# Minibinder variants against methylated-DNA--[protein]-cysteine S-methyltransferase

The target was methylated-DNA--[protein]-cysteine S-methyltransferase.

Target sequence: MKTVLDDDLSYLIYSVVEEIPIGAVATYGQIAKLIGKEKNAKLVARALKLSSLYGNFPCHRVVNHEGRIAPGWSEQINLLKSEGITFKDEFHVDLKKHQWNTL

Starting minibinder: SEAEAHARVARQAEEYARRVAELTRLVAEKDASPEQQHSLGSILVQLRVLLKNKDQPGPDFRFAQMFAPILRANIEGLERSLA

The predicted pose of the binder on its target:
């Protein structure tokens, strides 16, 4: 049976997202691993798209496995730059420098 | 009951915090592998979420309940790895 996104799972995802510090980014896969759903990064992406229904969370700090920002979210770049994140190119953060080190 | 759930999570949180403190010491002492260090990092995040939420009402307490079994499994896995 496929994992279904429900309110409980959504809140779990957001609780992890809140832990990402200013100046760091996490990948969707990294979040998925932390909630015990390592093979379902798409579930995380869906929850983050719906986050405004649940509250205000720092979802701008989540990028894909290459460091690419969310398509169509023009403010994400400026939000990340204001937090000290540097970019490898127009749409990709420097993951090696900024990926959340949970140690 | 709700009171029983809070008491259970509080006991779990205290136990897991002690085990994580020992894991932190062991990872530093044994020159742990990058994979073991990464596992500790995940455990630390999960413990932080558990501790922040364990005494909260309603939806926030649910985060603590959901993270407790995930944290336990990861603690056990790292303990086995370092044994």
């Amino acid at each position: 049976m496929k994992t279904v996104l429900d309110d409980d799972l959504s809140y779990l995802i957001y609780s992890v997202v809140e832990e990402i510090p200013i100046g760091a980014v996490a990948t969707y896969g990294q979040i998925a691993k932390l909630i015990g759903k390592e093979k379902n990064a798409k579930l995380v992406a869906r929850a983050l798209k719906l986050s405004s229904l649940y509250g205000n969370f720092p979802c701008h700090r989540v990028v894909n496995h290459e460091g690419r920002i969310a398509p169509g979210w023009s403010e994400q770049i400026n939000l990340l730059k204001s937090e000290g994140i540097t970019f490898k190119d127009e749409f990709h953060v420097d993951l090696k420098k900024h990926q959340w080190n949970t140690l | 009951s709700e009171a029983e759930a809070h008491a259970r999570v509080a006991r779990q949180a205290e136990e897991y915090a002690r085990r994580v403190a020992e894991l932190t010491r062991l990872v530093a002492e044994k020159d742990a592998s990058p994979e073991q260090q990464h596992s500790l990092g995940s455990i630390l995040v999960q413990l932080r979420v558990l501790l922040k939420n364990k005494d909260q009402p309603g939806p926030d307490f649910r985060f603590a309940q959901m993270f407790a079994p995930i944290l336990r499994a990861n603690i056990e896995g790292l303990e086995r790895s370092l044994a």

All structures and binding effects described here were predicted by computation, not measured.

## Binder helices 2 and 3 at the target's C-terminal loop and acidic residues

The first round changed G to S at position 41, in binder helix 2, and was predicted to weaken binding. The glycine backbone had hydrogen-bonded to target T102, an approach that may leave little room for a side chain. The serine variant could not be placed reliably, so crowding remained an inference.

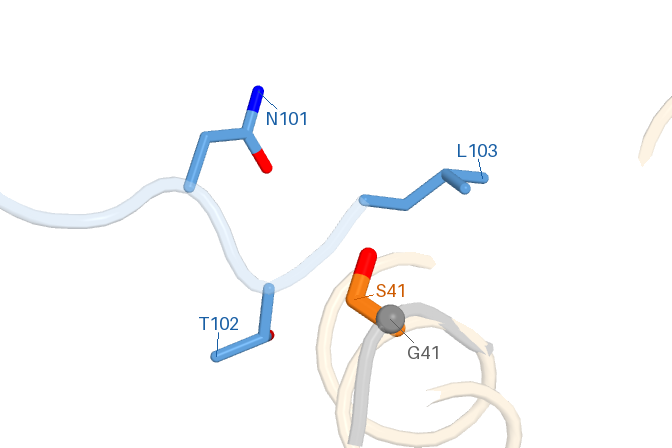
G to S at binder position 41, with the old residue in gray, the new one in orange and target N101, T102 and L103 in blue. Only one of the repeated predictions is pictured each time, with dashes for its possible hydrogen bonds; only those that persist from model to model count as bonds in the text.

R to E at position 62, in helix 3, ranked lower than the starting design. The arginine had rested against target D8 and formed a salt bridge with it. No dependable pose emerged for glutamate, but it would presumably replace that attraction with repulsion between two carboxylates.

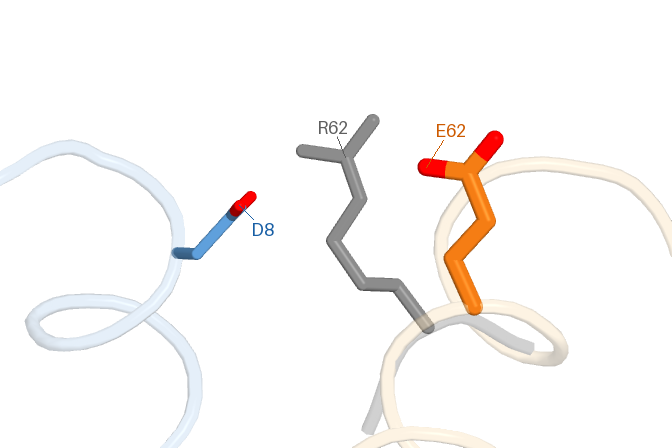
R to E at binder position 62, shown with target D8.

With G to K at position 41, the design was less likely to bind, by the model. Where the lysine would sit was uncertain. Despite its flexibility, it adds bulk right beside the backbone, and may have obstructed the hydrogen bond to target T102.

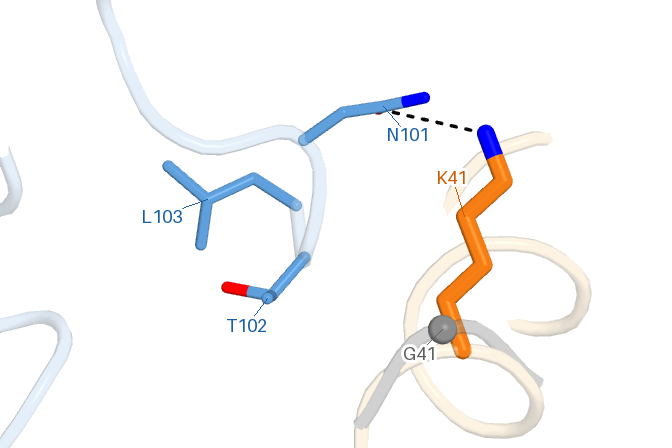
G to K at binder position 41, beside target N101, T102 and L103.

Q to R at position 37, in helix 2, was predicted to be tolerated, but brought no gain and was not kept. The glutamine had only grazed target L103, so there was probably little to lose. The model did not settle on a placement for the arginine variant.

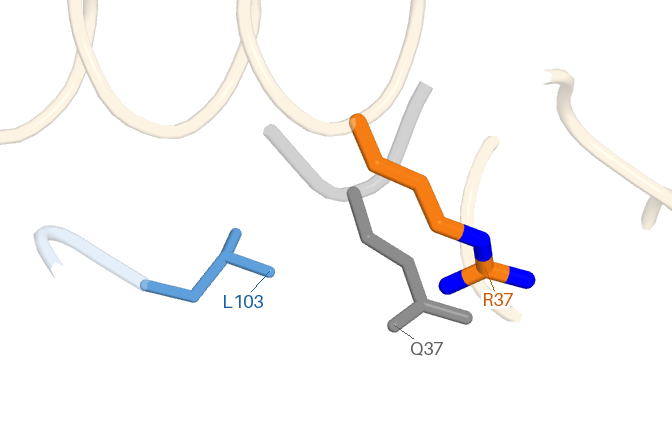
Q to R at binder position 37, with target L103.

The next round, L to E at position 44, was predicted to be damaging. This helix 2 leucine had made a hydrophobic contact with target L103. The variant's geometry was uncertain, but a carboxylate is costly to strip of water and would make a poor partner for a leucine.

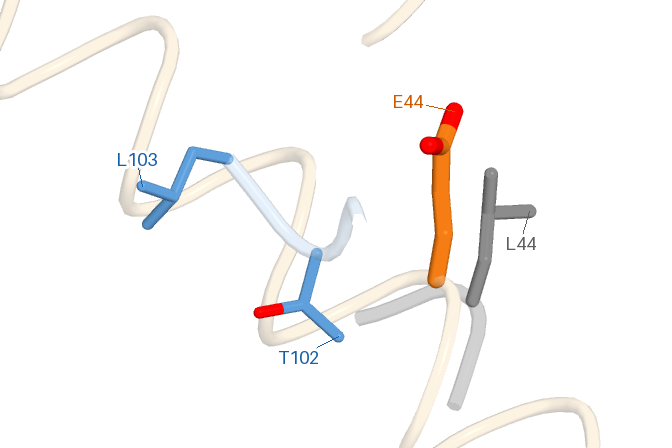
L to E at binder position 44, near target T102 and L103.

K to N at position 52, farther along helix 2, ranked lower. The lysine had formed a salt bridge with target E19. Asparagine is shorter and neutral, so losing the charge pair was a plausible cause, though there was no trustworthy pose to confirm it.

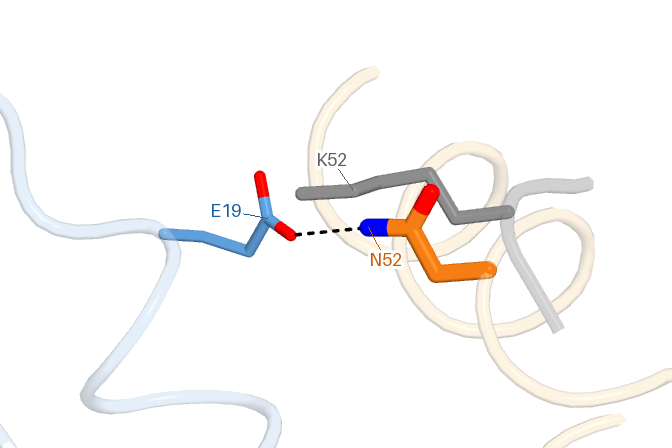
K to N at binder position 52, shown with target E19.

Changing L to P at position 40 was predicted to weaken binding. The leucine had lain against target L103, and the variant had no well-defined bound arrangement. Proline lacks the amide hydrogen that helical hydrogen bonding needs, so it may have disturbed helix 2 as well as the contact.

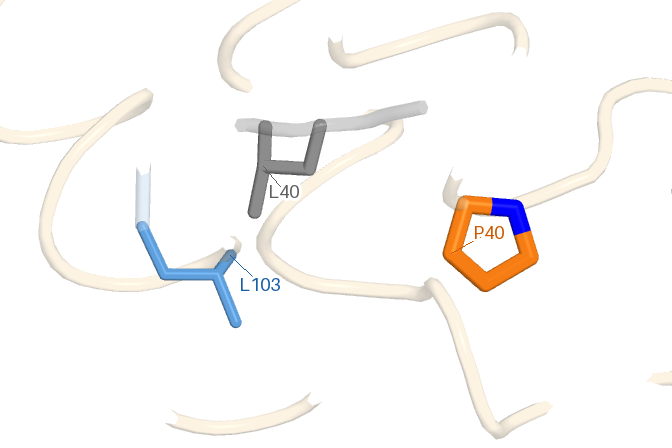
L to P at binder position 40, with the variant laid onto the earlier design's pose beside target L103.

M to A at position 66, in helix 3, also ranked lower. Methionine had reached across to target D8 and L12. Alanine's methyl group probably could not fill that space, although the model left the variant's contacts unresolved.

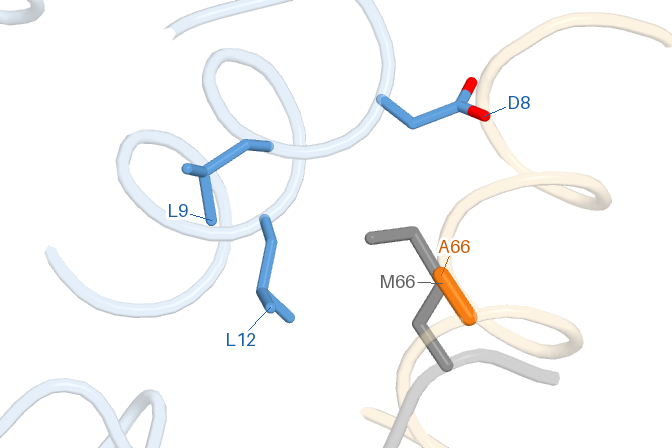
M to A at binder position 66, with target D8, L9 and L12.

K to R at position 52 ranked about level with the start and was not carried forward. Arginine keeps the positive charge and long reach with which lysine had paired with target E19. That could explain why it fared better than asparagine, but its pose was too uncertain to establish a salt bridge.

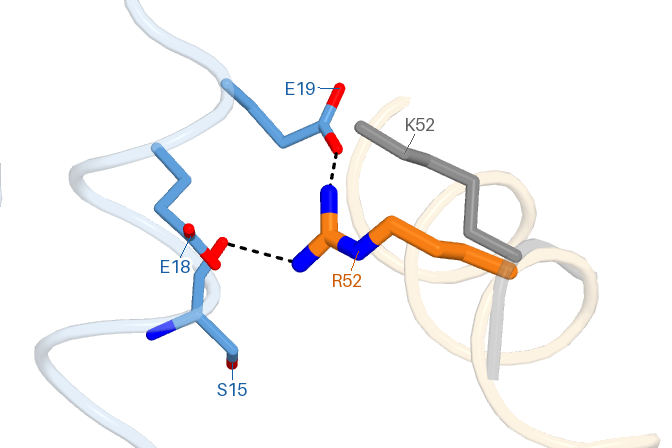
K to R at binder position 52, alongside target S15, E18 and E19.

G to L at position 41 was predicted to be damaging, leaving the starting sequence as the best design so far. Again the complex was poorly defined. Small polar, charged and hydrophobic replacements had now all ranked lower, which suggested that the approach to target T102 depended on having no side chain here.

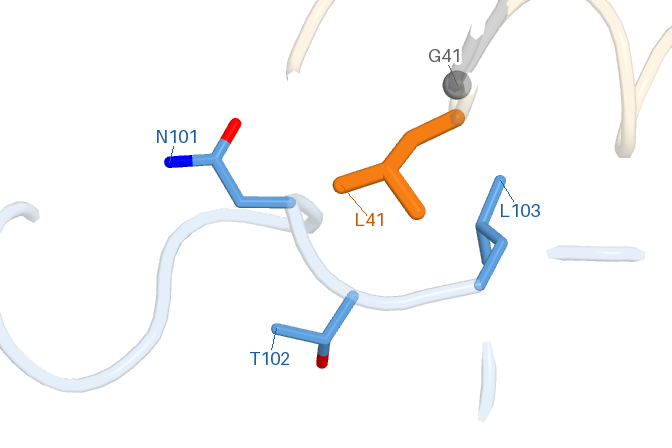
G to L at binder position 41, near target N101, T102 and L103.

## Helix 3 against target L12 and V16

F to M at position 67 was predicted to strengthen binding greatly, and this became the best design so far. Phenylalanine had contacted target L12 and V16, whereas methionine kept only L12. Meanwhile binder V49 traded its contact with target E19 for one with V16. A flexible side chain in place of a rigid ring may have let both helices seat better, though the contacts alone did not explain the size of the gain.

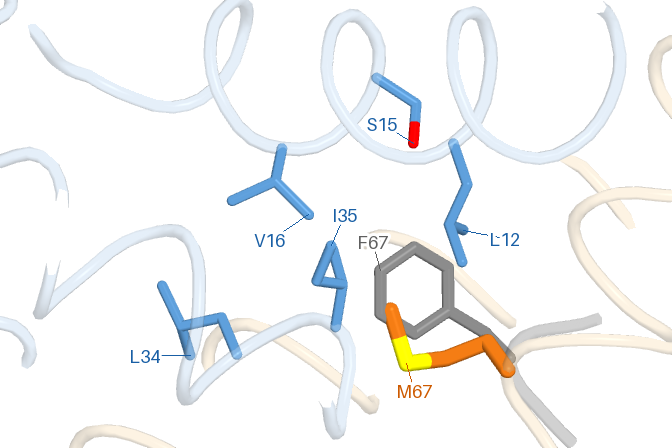
F to M at binder position 67, among target L12, S15, V16, L34 and I35.

## The middle of helix 2 and target L34

Made on the design carrying M67, V to S at position 45 ranked far lower. Valine had nestled against target L34, W100 and T102, bridging a helix and the C-terminal loop. The variant gave no reliable pose, but a small hydroxyl-bearing residue would probably leave this largely nonpolar patch underfilled.

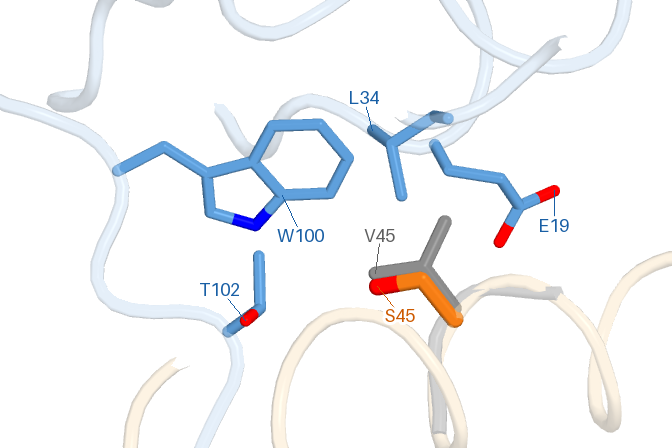
V to S at binder position 45, with the variant superposed on the earlier design's pose near target E19, L34, W100 and T102.

Q to I at position 46 made the design much less likely to bind, by the model. Glutamine had hydrogen-bonded to the backbone of target L34. Isoleucine, whose side chain cannot make that bond, merely brushed L34, and binder V49 also lost contact with target V16.

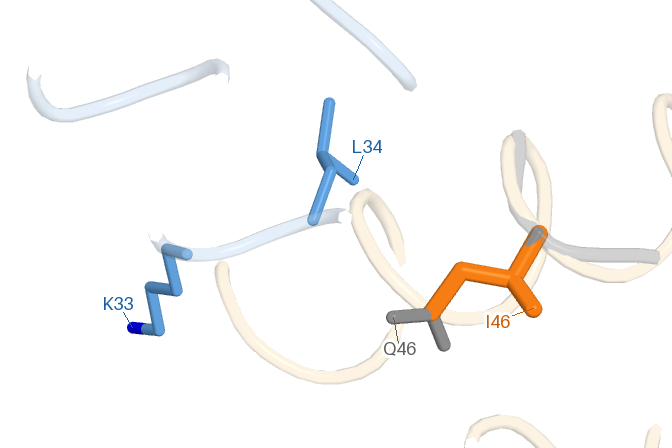
Q to I at binder position 46, with target K33 and L34.

The following round, Q to G at position 46, was predicted to be severely damaging, so Q46 stayed. Glycine made no persistent target contact, and binder V49 came away from target S15 and V16. Since both a hydrophobic side chain and none at all did badly, the glutamine's hydrogen bond probably helped hold helix 2 in position.

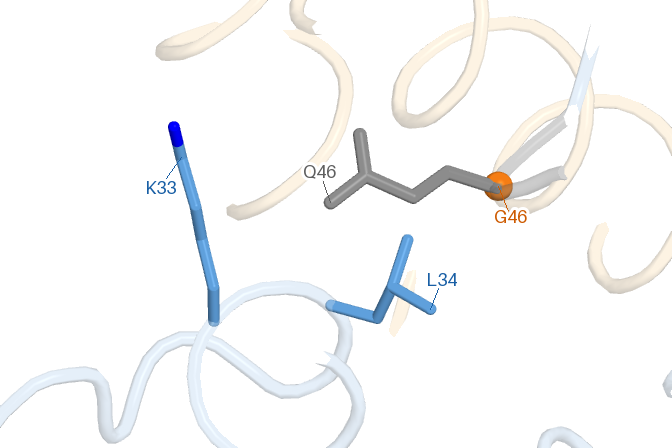
Q to G at binder position 46, beside target K33 and L34.

S to V at position 42 was predicted to be advantageous, and it joined M67 in the best design so far. Serine had only skimmed target L34 and T102, while valine packed against K33 and L34. Its methyl groups likely suited both the leucine and the aliphatic stem of the lysine.

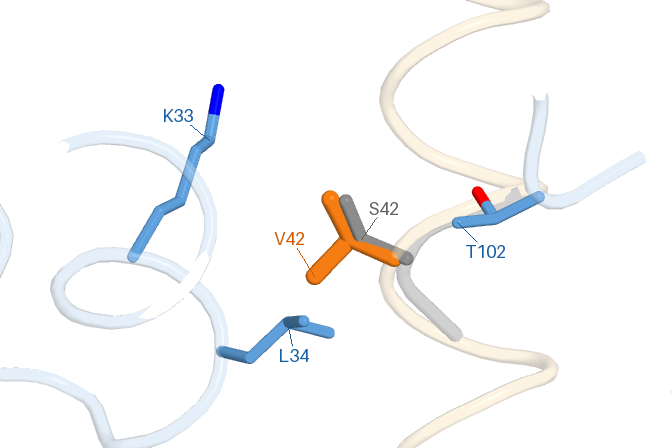
S to V at binder position 42, shown with target K33, L34 and T102.

## Along the target helix from Y11 to E19

F to V at position 63, in helix 3, ranked far higher and was kept along with V42 and M67. In the preceding design the ring had leaned on target Y11, and valine contacted both Y11 and L12. Over in helix 2, binder K52 gained packing against target S15, a hydrogen bond to its backbone and a salt bridge with E18. The smaller residue may have allowed a closer fit along this whole target helix.

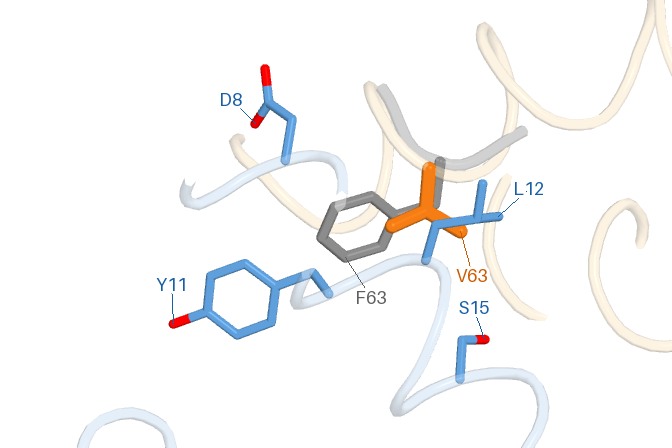
F to V at binder position 63, with target D8, Y11, L12 and S15.

K to H at position 52 left predicted binding about unchanged, and lysine was retained. Lysine had hydrogen-bonded to target S15, packed against S15 and E19, and formed salt bridges with E18 and E19. Histidine only hydrogen-bonded to E19, and binder N53 lost its hydrogen bond to target S15. The contacts did not explain why these losses cost so little.

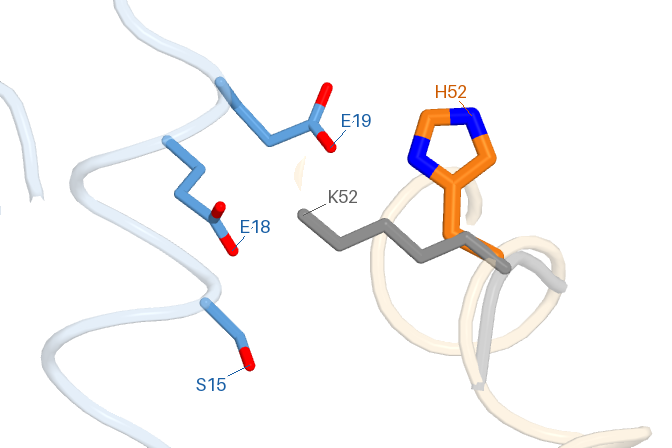
K to H at binder position 52, near target S15, E18 and E19.

## The whole interface

The best design overall combined S to V at position 42, F to V at position 63 and F to M at position 67. It ranked far higher than the start, and its interface was predicted with confidence.

Final sequence: SEAEAHARVARQAEEYARRVAELTRLVAEKDASPEQQHSLGVILVQLRVLLKNKDQPGPDFRVAQMMAPILRANIEGLERSLA

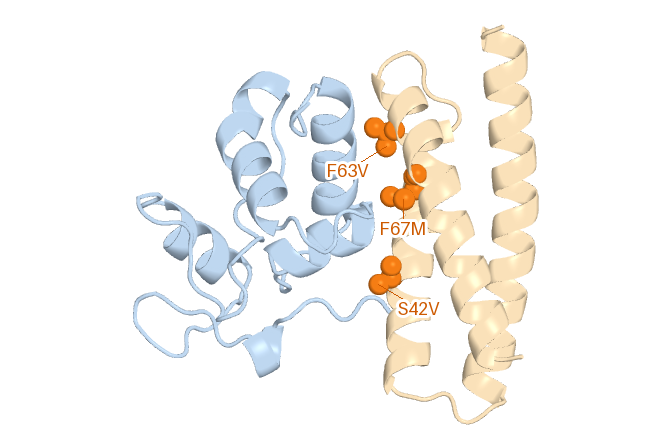
The final complex, with the target in pale blue, the binder in pale orange and the side chains that differ from the start as orange spheres.

On binder helix 2, the predictions favored glycine at position 41 against target T102, flanked by leucines at 40 and 44 against target L103. They favored valines at 42 and 45 around target L34, and glutamine at 46 to hydrogen-bond to that residue's backbone. Position 52, facing target E19, accepted lysine, arginine or histidine in the backgrounds tested, and the peripheral position 37 accepted glutamine or arginine.

On binder helix 3, they favored a positive arginine at 62 opposite target D8, and nonaromatic hydrophobic residues around target L12: a compact valine at 63 and flexible methionines at 66 and 67. Fit appeared to matter more than bulk, since both of the large predicted gains came from replacing phenylalanine.

By the model, the things to avoid in a binder were a side chain at 41, proline at 40, negative charge at 44 or 62, loss of the hydrogen-bonding side chain at 46, asparagine at 52, phenylalanine at 63 or 67, and trimming back the hydrophobic side chains at 45 or 66.